Sequence changes in a minibinder against a DUF371 domain-containing protein

A leucine near the end of a helix marks the site considered here, on a DUF371 domain-containing protein from a Theionarchaea archaeon. The binder is a helical miniprotein of 64 residues. Every structure and binding outcome below is predicted, and none comes from measurement.

Target sequence: MLLTAYGHQNIRGTHSTTIEVTTEDYLTKRGNCIIGVRASHSLSDLRETLFLLKGSHIKVTFSIKGEKGNEEKDEVMGFVHPSLEFTDTRAIIIRKSSFLCPRTLLVQSTKGAVDLNRQLIEKMKNPHQKMVIEINAF

Starting binder sequence: MRFKSFREIYAYIRRQARKYGVKPRKKLVIQIFRLLYRAQLRRYGLPPGPALAAGEREFRRILQ

Here is the predicted structure of the unmutated complex.
Amino acid sequence: MLLTAYGHQNIRGTHSTTIEVTTEDYLTKRGNCIIGVRASHSLSDLRETLFLLKGSHIKVTFSIKGEKGNEEKDEVMGFVHPSLEFTDTRAIIIRKSSFLCPRTLLVQSTKGAVDLNRQLIEKMKNPHQKMVIEINAF
Amino acid sequence: MRFKSFREIYAYIRRQARKYGVKPRKKLVIQIFRLLYRAQLRRYGLPPGPALAAGEREFRRILQ
């Protein structure tokens, strides 16, 4: 299952316990968990797929490709908690904690934003940089 | 999650659909099949490309 998102000059990717991608096109430096903007899908768009994955662990892969074939990738694993409803239309959040809310995709994640590949995060500071987000069972 | 057959994958999808109140169309069922089977192929160290395509063809016959 594939989504896309784009870079933004204010992406920092420094939050210790969460990773976030948003459908919105604006970001301030206060949003230090956000690693992509203008996402192609919200949680609500993925709701039926995610319901069928409840109670399982999944892997999310972040990847970018340059025209030279240079590629940066990272991945994070987490749990699709059975009580999640996936109703938010803006944010997709991956959390190390077990906190449940309408914006949460995964709990008990293996990484926060600070743990992601720094080369990937630096490239995501370019507003034209496209990132592919892949959700996989594992 | 390990499956012993494509029918077990389908049974799993049907159980999840019933449990969480989803009425998935054929396209969604096949998308979930691909997610689950790709993961299983990778777990056994098999390249997923050709095996995934062949498995999907057989799975589509189960859905008929």

In the starting model, that target leucine, Leu52, is surrounded by binder residues Gln16, Val22, Leu28 and Ile32. Binder Tyr20 rests against target Phe51 and Lys54, while binder Ala39 meets Ala137 and Phe138 at the end of the target chain. Each step modifies the running best, initially the starting design.

Step 1. K27R replaces Lys27 in binder helix 2, which has no lasting contact with the target. As a result of this change, predicted affinity holds about level. Arg27 likewise finds no partner, although binder Pro24 now touches target Leu52. Exchanging positive side chains here appears to matter little, and the starting design stays.

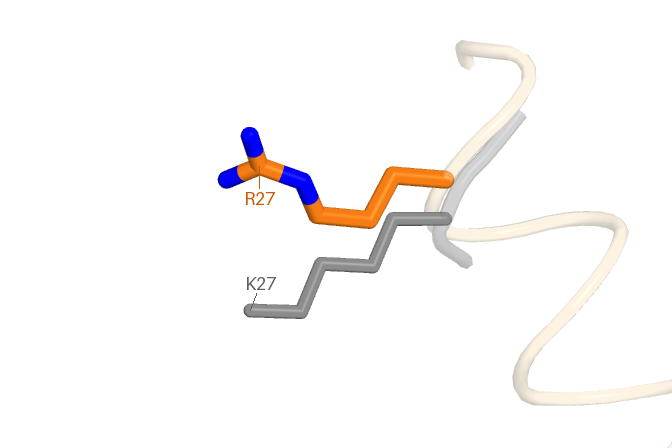
K27R is shown with the old side chain gray and the new one orange; target residues, blue in the close-ups, are too distant to appear here. These views use one predicted model apiece and draw its polar contacts as dashes; the description keeps to bonds found in a majority of the models.

Step 2. Y44A removes the ring of Tyr44 in binder helix 2, also without a stable target contact. Judged against the running best, the variant's modelled hold on the target is much firmer, and Y44A is carried forward. Ala44 does not engage the target either. Binder Pro24 gains target Leu52, but it did so in step 1 without benefit, so the contacts leave the gain unexplained.

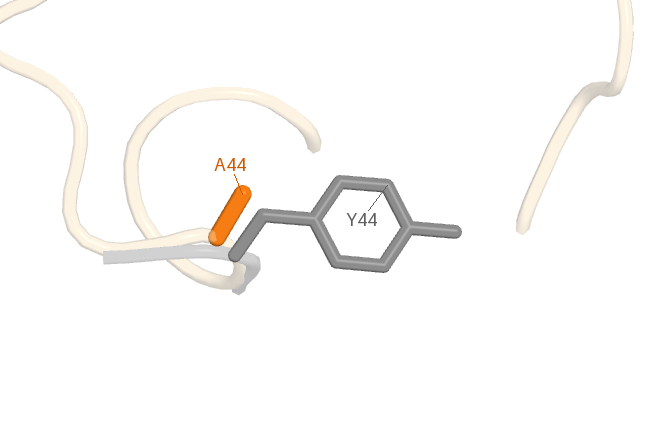
Y44A, with no target residue near enough to draw.

Step 3. L28Y alters Leu28 in binder helix 2, which lies against target Glu48, Thr49 and Leu52. After this change, the binder is predicted to bind far more loosely, and Leu28 stays. Tyr28 retains only Glu48, and binder Val22 also loses Leu52. The larger ring probably displaces the binder from the target helix, which new contacts elsewhere fail to offset.

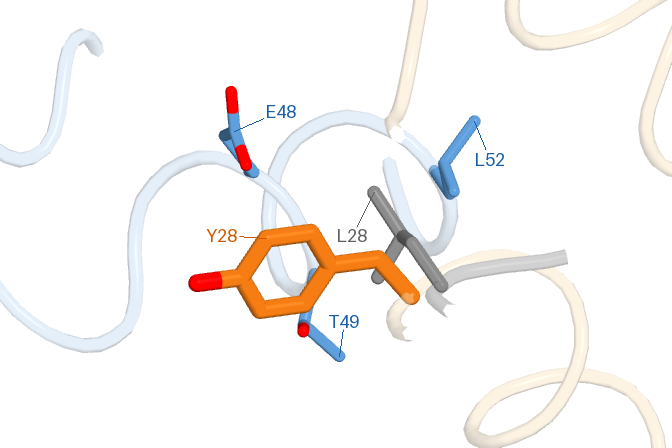
L28Y beside target Glu48, Thr49 and Leu52.

Step 4. V22L lengthens Val22, a binder loop residue touching target Glu48, Phe51 and Leu52. In terms of computed binding, it is a setback from the running best and is dropped. Leu22 keeps Phe51 and Leu52 but loses Glu48. Both side chains are hydrophobic, which suggests that valine's compact shape is the better fit.

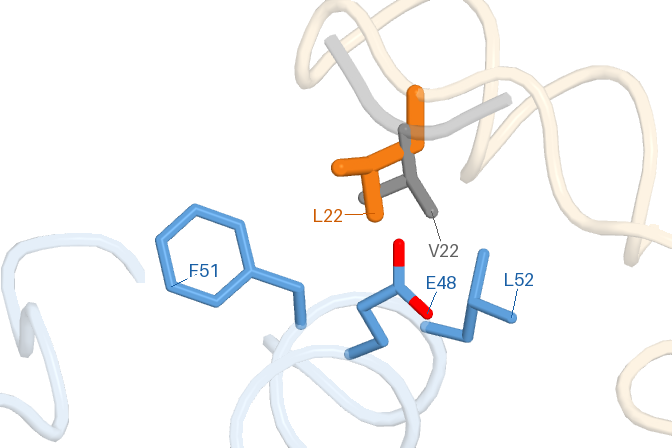
V22L beside target Glu48, Phe51 and Leu52.

Step 5. Q16R+A51L changes binder helices 1 and 3. Gln16 touches target Leu52 and hydrogen-bonds to the backbone of Leu52 and Lys54, whereas Ala51 has no regular partner. With the running best as reference, predicted binding is far worse, and neither change is kept. Arg16 preserves the glutamine's contacts, Leu51 makes none, and binder Pro24 loses Leu52. These contacts neither explain so large a loss nor show which change causes it.

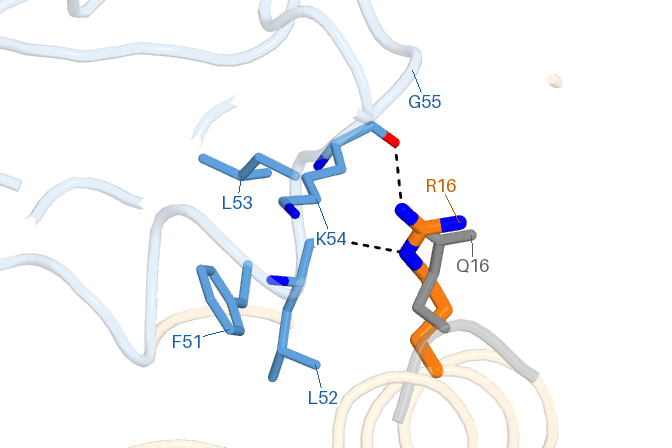
Q16R with target residues Phe51 through Gly55.

Step 6. V22A+P24M alters two binder loop residues: Val22, against target Glu48, Phe51 and Leu52, and Pro24, against Leu52. The pair is expected to impair binding severely and is discarded. The binder can no longer be placed reliably on the target. Losing valine's bulk or proline's rigidity could each unsettle the loop.

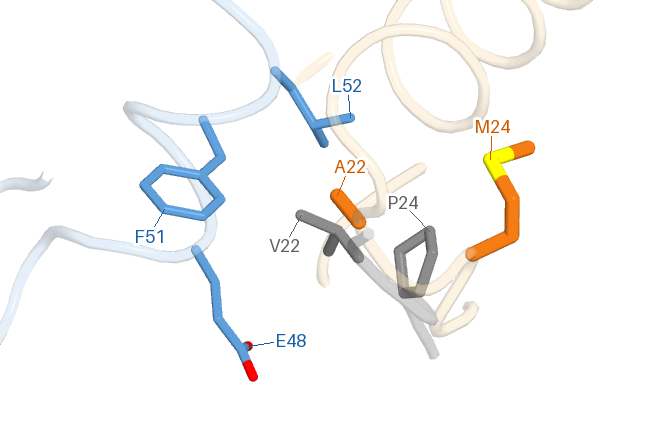
V22A+P24M near target Glu48, Phe51 and Leu52.

Step 7. V22H+I32Y replaces the same valine along with Ile32 of binder helix 2, which contacts target Thr49 and Leu52. As a result, predicted affinity decreases sharply, and the running best stands. The modelled arrangement is too uncertain to assign contacts. Both changes bring larger, partly polar rings to a hydrophobic patch, and either might be responsible.

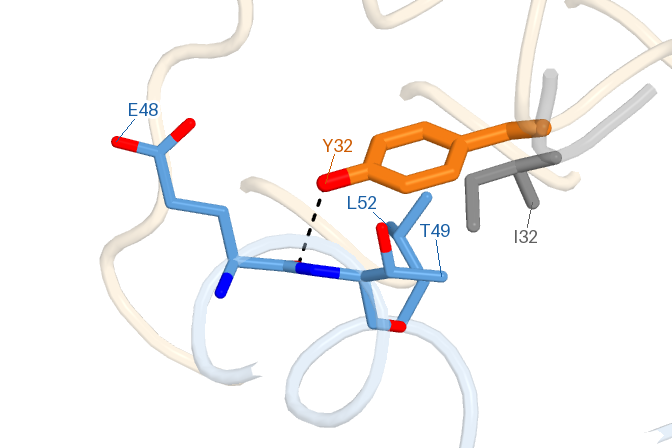
I32Y near target Glu48, Thr49 and Leu52.

Step 8. R38Y+A39R changes neighbors in binder helix 2, where Arg38 has no consistent contact and Ala39 touches target Ala137. Against the running best, this variant's computed hold is much looser, and it is set aside. Tyr38 finds no partner, while Arg39 loses Ala137 and approaches target Lys59. Repulsion between these positive charges is a plausible cause, though R38Y may contribute.

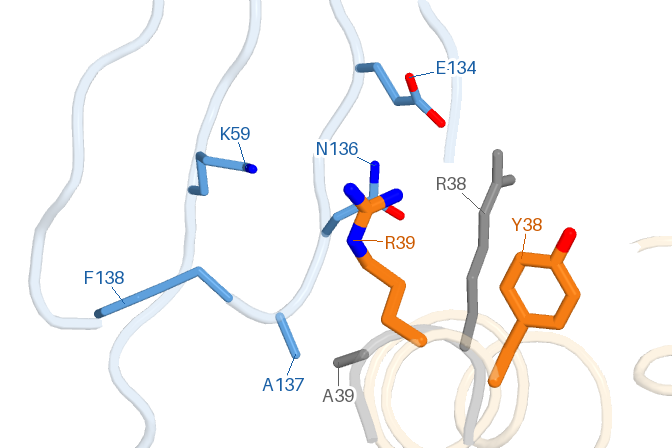
R38Y+A39R with target Lys59, Glu134, Asn136, Ala137 and Phe138.

Step 9. M1I replaces the binder's first residue, which only grazes target Ser56 and Phe138. After this change, the binder is expected to bind more loosely, so methionine stays. Ile1 still brushes Ser56 but no longer Phe138. The longer, flexible methionine may reach the target's end more easily, although such faint contacts are thin evidence.

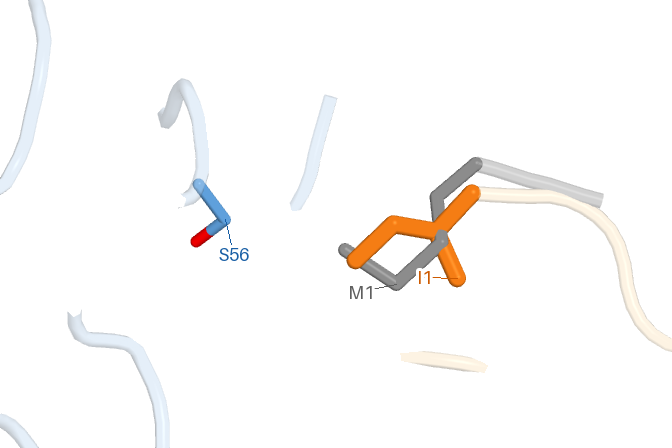
M1I beside target Ser56.

Step 10. Y10R+I32F changes Tyr10 in binder helix 1, which lacks a lasting contact, and binder Ile32, which meets target Thr49 and Leu52. In terms of predicted binding, the pair is an improvement and becomes the running best. Arg10 stays unengaged, while Phe32 keeps both partners and adds target Leu53. Binder Leu35 also gains target Leu53 and Ala137, and binder Tyr12 hydrogen-bonds to target Ser56. Broader hydrophobic coverage is a likely reason, but neither change is tested alone.

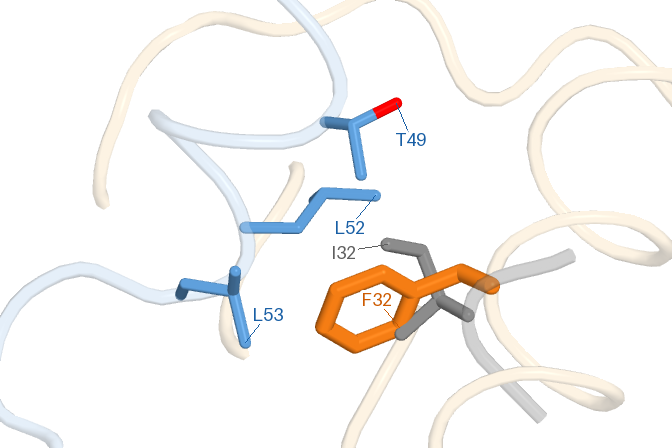
I32F beside target Thr49, Leu52 and Leu53.

Step 11. P48V replaces Pro48, in the loop between binder helices 2 and 3, with no sustained target contact. Compared with the running best, modelled binding is worse, and proline is retained. Val48 also has no partner, so the contacts offer no explanation. Proline may help hold the turn between the helices.

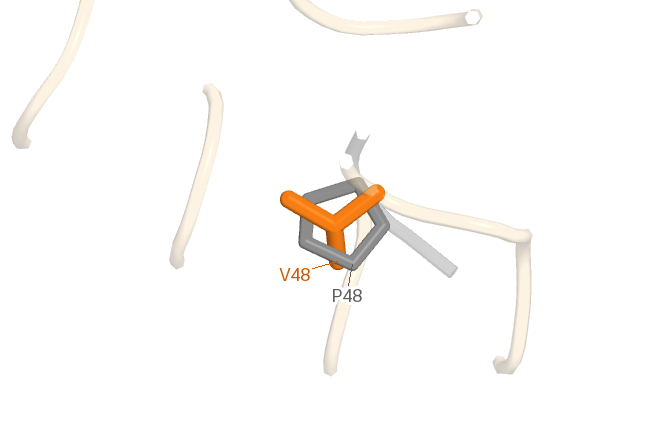
P48V, with no target residue within drawing range.

Step 12. A51R introduces a charge at Ala51 in binder helix 3, which does not engage the target. The change is predicted to improve binding and is carried forward. Arg51 makes no stable contact, and the binder loses its Tyr12 bond to target Ser56 and its Tyr20 contact with target Pro82. The contacts do not explain the gain, which may arise within the binder's own fold.

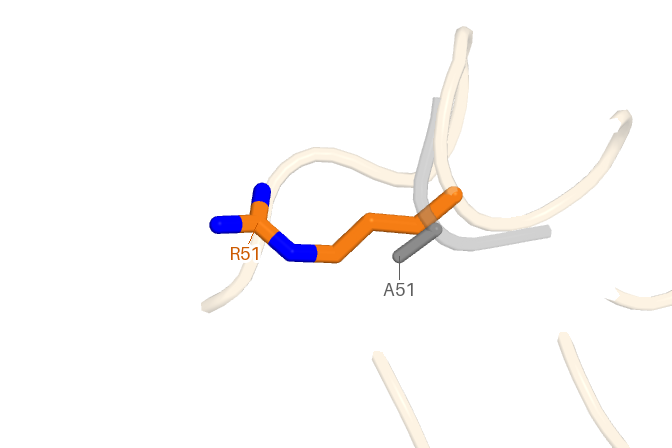
A51R, with no target residue close enough to show.

Step 13. L35A+R38K alters binder helix 2, where Leu35 lies against target Leu53 and Ala137, and Arg38 skims target Met1 and Glu134. As a result, computed affinity decreases greatly, and both changes are dropped. No dependable placement of the binder emerges. Removing a hydrophobic bridge between the target's helix and its end is a plausible cause, though the lysine's effect cannot be separated.

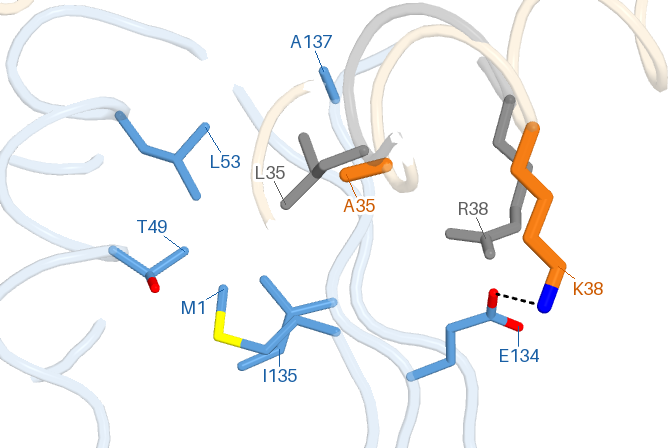
L35A+R38K with nearby target residues, including Met1, Leu53, Glu134 and Ala137.

Step 14. F32L+L36Y replaces binder Phe32, which covers target Thr49, Leu52 and Leu53, and binder Leu36, which just reaches target Ala137. Judged against the running best, the predicted hold is looser, and the pair is not kept. Leu32 loses Thr49, while Tyr36 settles against Ala137. The added contact may not repay the reduced coverage of the target helix, or the tyrosine may carry a cost of its own.

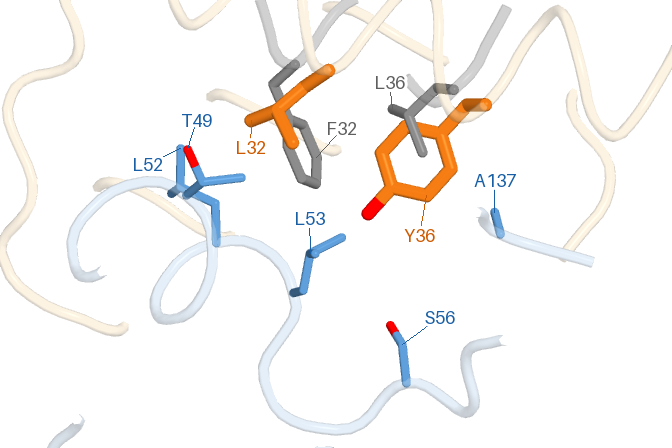
F32L+L36Y with target Thr49, Leu52, Leu53, Ser56 and Ala137.

Step 15. V22A alone shortens binder Val22, now in contact with target Phe51 and Leu52. After this change, the modelled binder binds far more loosely, and valine remains. Ala22 only grazes Leu52, and binder Leu35 loses target Leu53. Alanine appears too small to fill this space, so it could account for much of the loss in step 6.

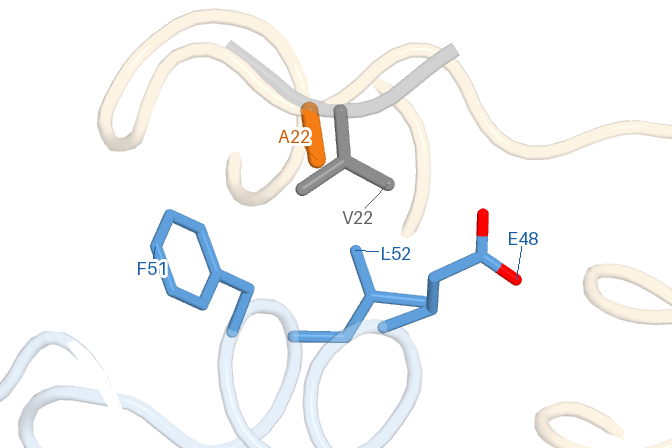
V22A beside target Glu48, Phe51 and Leu52.

Step 16. A39L enlarges binder Ala39, which sits against target Ala137. In terms of expected binding, it is a large setback and is discarded. The binder's position becomes uncertain, leaving no contacts to interpret. Since leucine is uncharged, this result and step 8 together suggest that there is little room here for a large side chain.

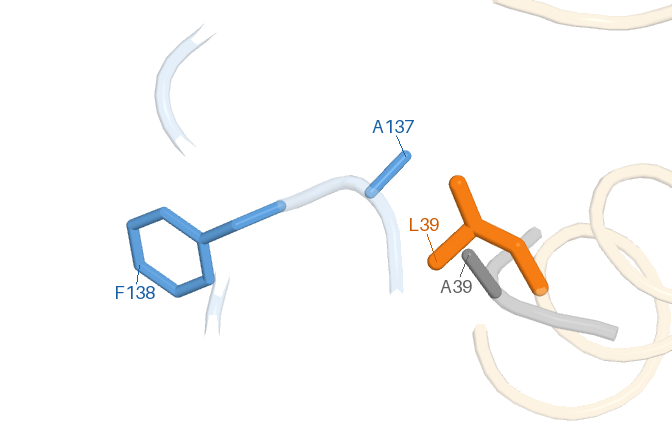
A39L near target Ala137 and Phe138.

Step 17. F6L+Y12F changes binder helix 1, where Phe6 has no persistent contact and Tyr12 lightly touches target Ser56. With the running best as reference, computed binding is better, and both changes are adopted. Leu6 remains unengaged and Phe12 still brushes Ser56, but binder Met1 now meets target Ala137 and forms a backbone-to-backbone hydrogen bond with target Phe138. Either change may adjust helix 1 so that the two chain ends can pair.

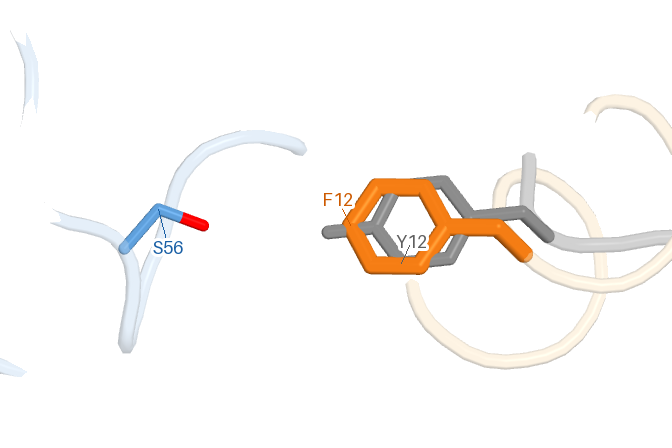
Y12F beside target Ser56.

Step 18. I13L+R42P replaces Ile13 in binder helix 1, which skims target Leu52, and Arg42 in binder helix 2, which forms a salt bridge with target Glu134 and a hydrogen bond with target Asn136. The pair is predicted to impair binding greatly and is not kept. Leu13 behaves much like isoleucine, but Pro42 loses both polar links, and binder Phe32 loses target Thr49. The lost links and proline's tendency to break helices are likely reasons, although R42P is not tested alone.

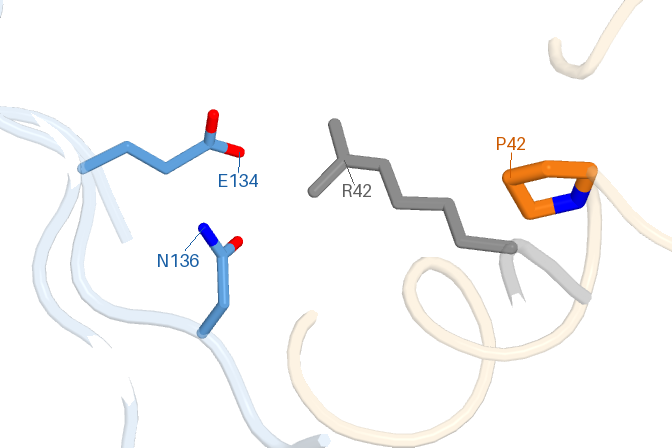
R42P near target Glu134 and Asn136.

The best design overall comes from step 17 and carries F6L+Y10R+Y12F+I32F+Y44A+A51R. It is predicted to bind far better than the starting design.

Final binder sequence: MRFKSLREIRAFIRRQARKYGVKPRKKLVIQFFRLLYRAQLRRAGLPPGPRLAAGEREFRRILQ

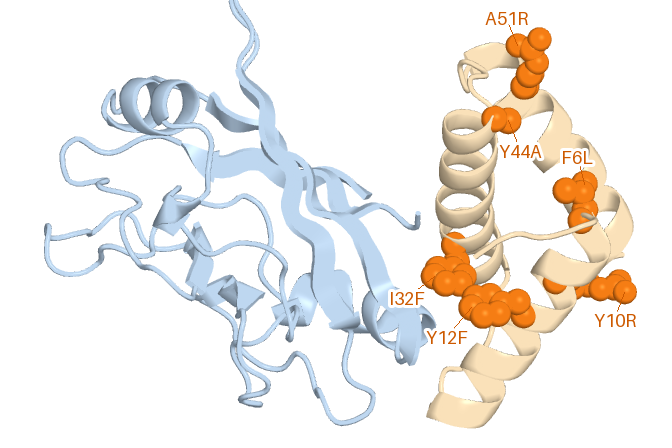
The final complex, with the target pale blue, the binder pale orange and side chains that differ from the start as orange spheres.

The predictions favor a closely fitted hydrophobic surface around target Leu52. On the binder, this means a compact valine at position 22, leucine rather than tyrosine at 28, and probably phenylalanine at 32 to span target Thr49, Leu52 and Leu53. Binder Leu35 extends this surface toward target Ala137, where a small alanine is preferred at binder position 39.

Polar contacts border that surface in the final model. Binder Gln16 bonds to the target backbone at Leu52 and Lys54, binder Arg25 pairs with target Glu48, binder Arg42 engages target Glu134 and Asn136, and the backbone of binder Met1 bonds to target Phe138. Binder Tyr20 and Arg43 add packing at the edges. The separate value of these border contacts is not established.

The predictions disfavor shrinking or enlarging binder Val22 and adding bulk at positions 28 or 39. Paired changes also caution against trimming binder Leu35, placing positive charge near target Lys59, or putting proline at binder position 42. Away from the interface, the models prefer Ala44, Pro48 and Arg51 in the binder, so positions without a target partner also deserve attention.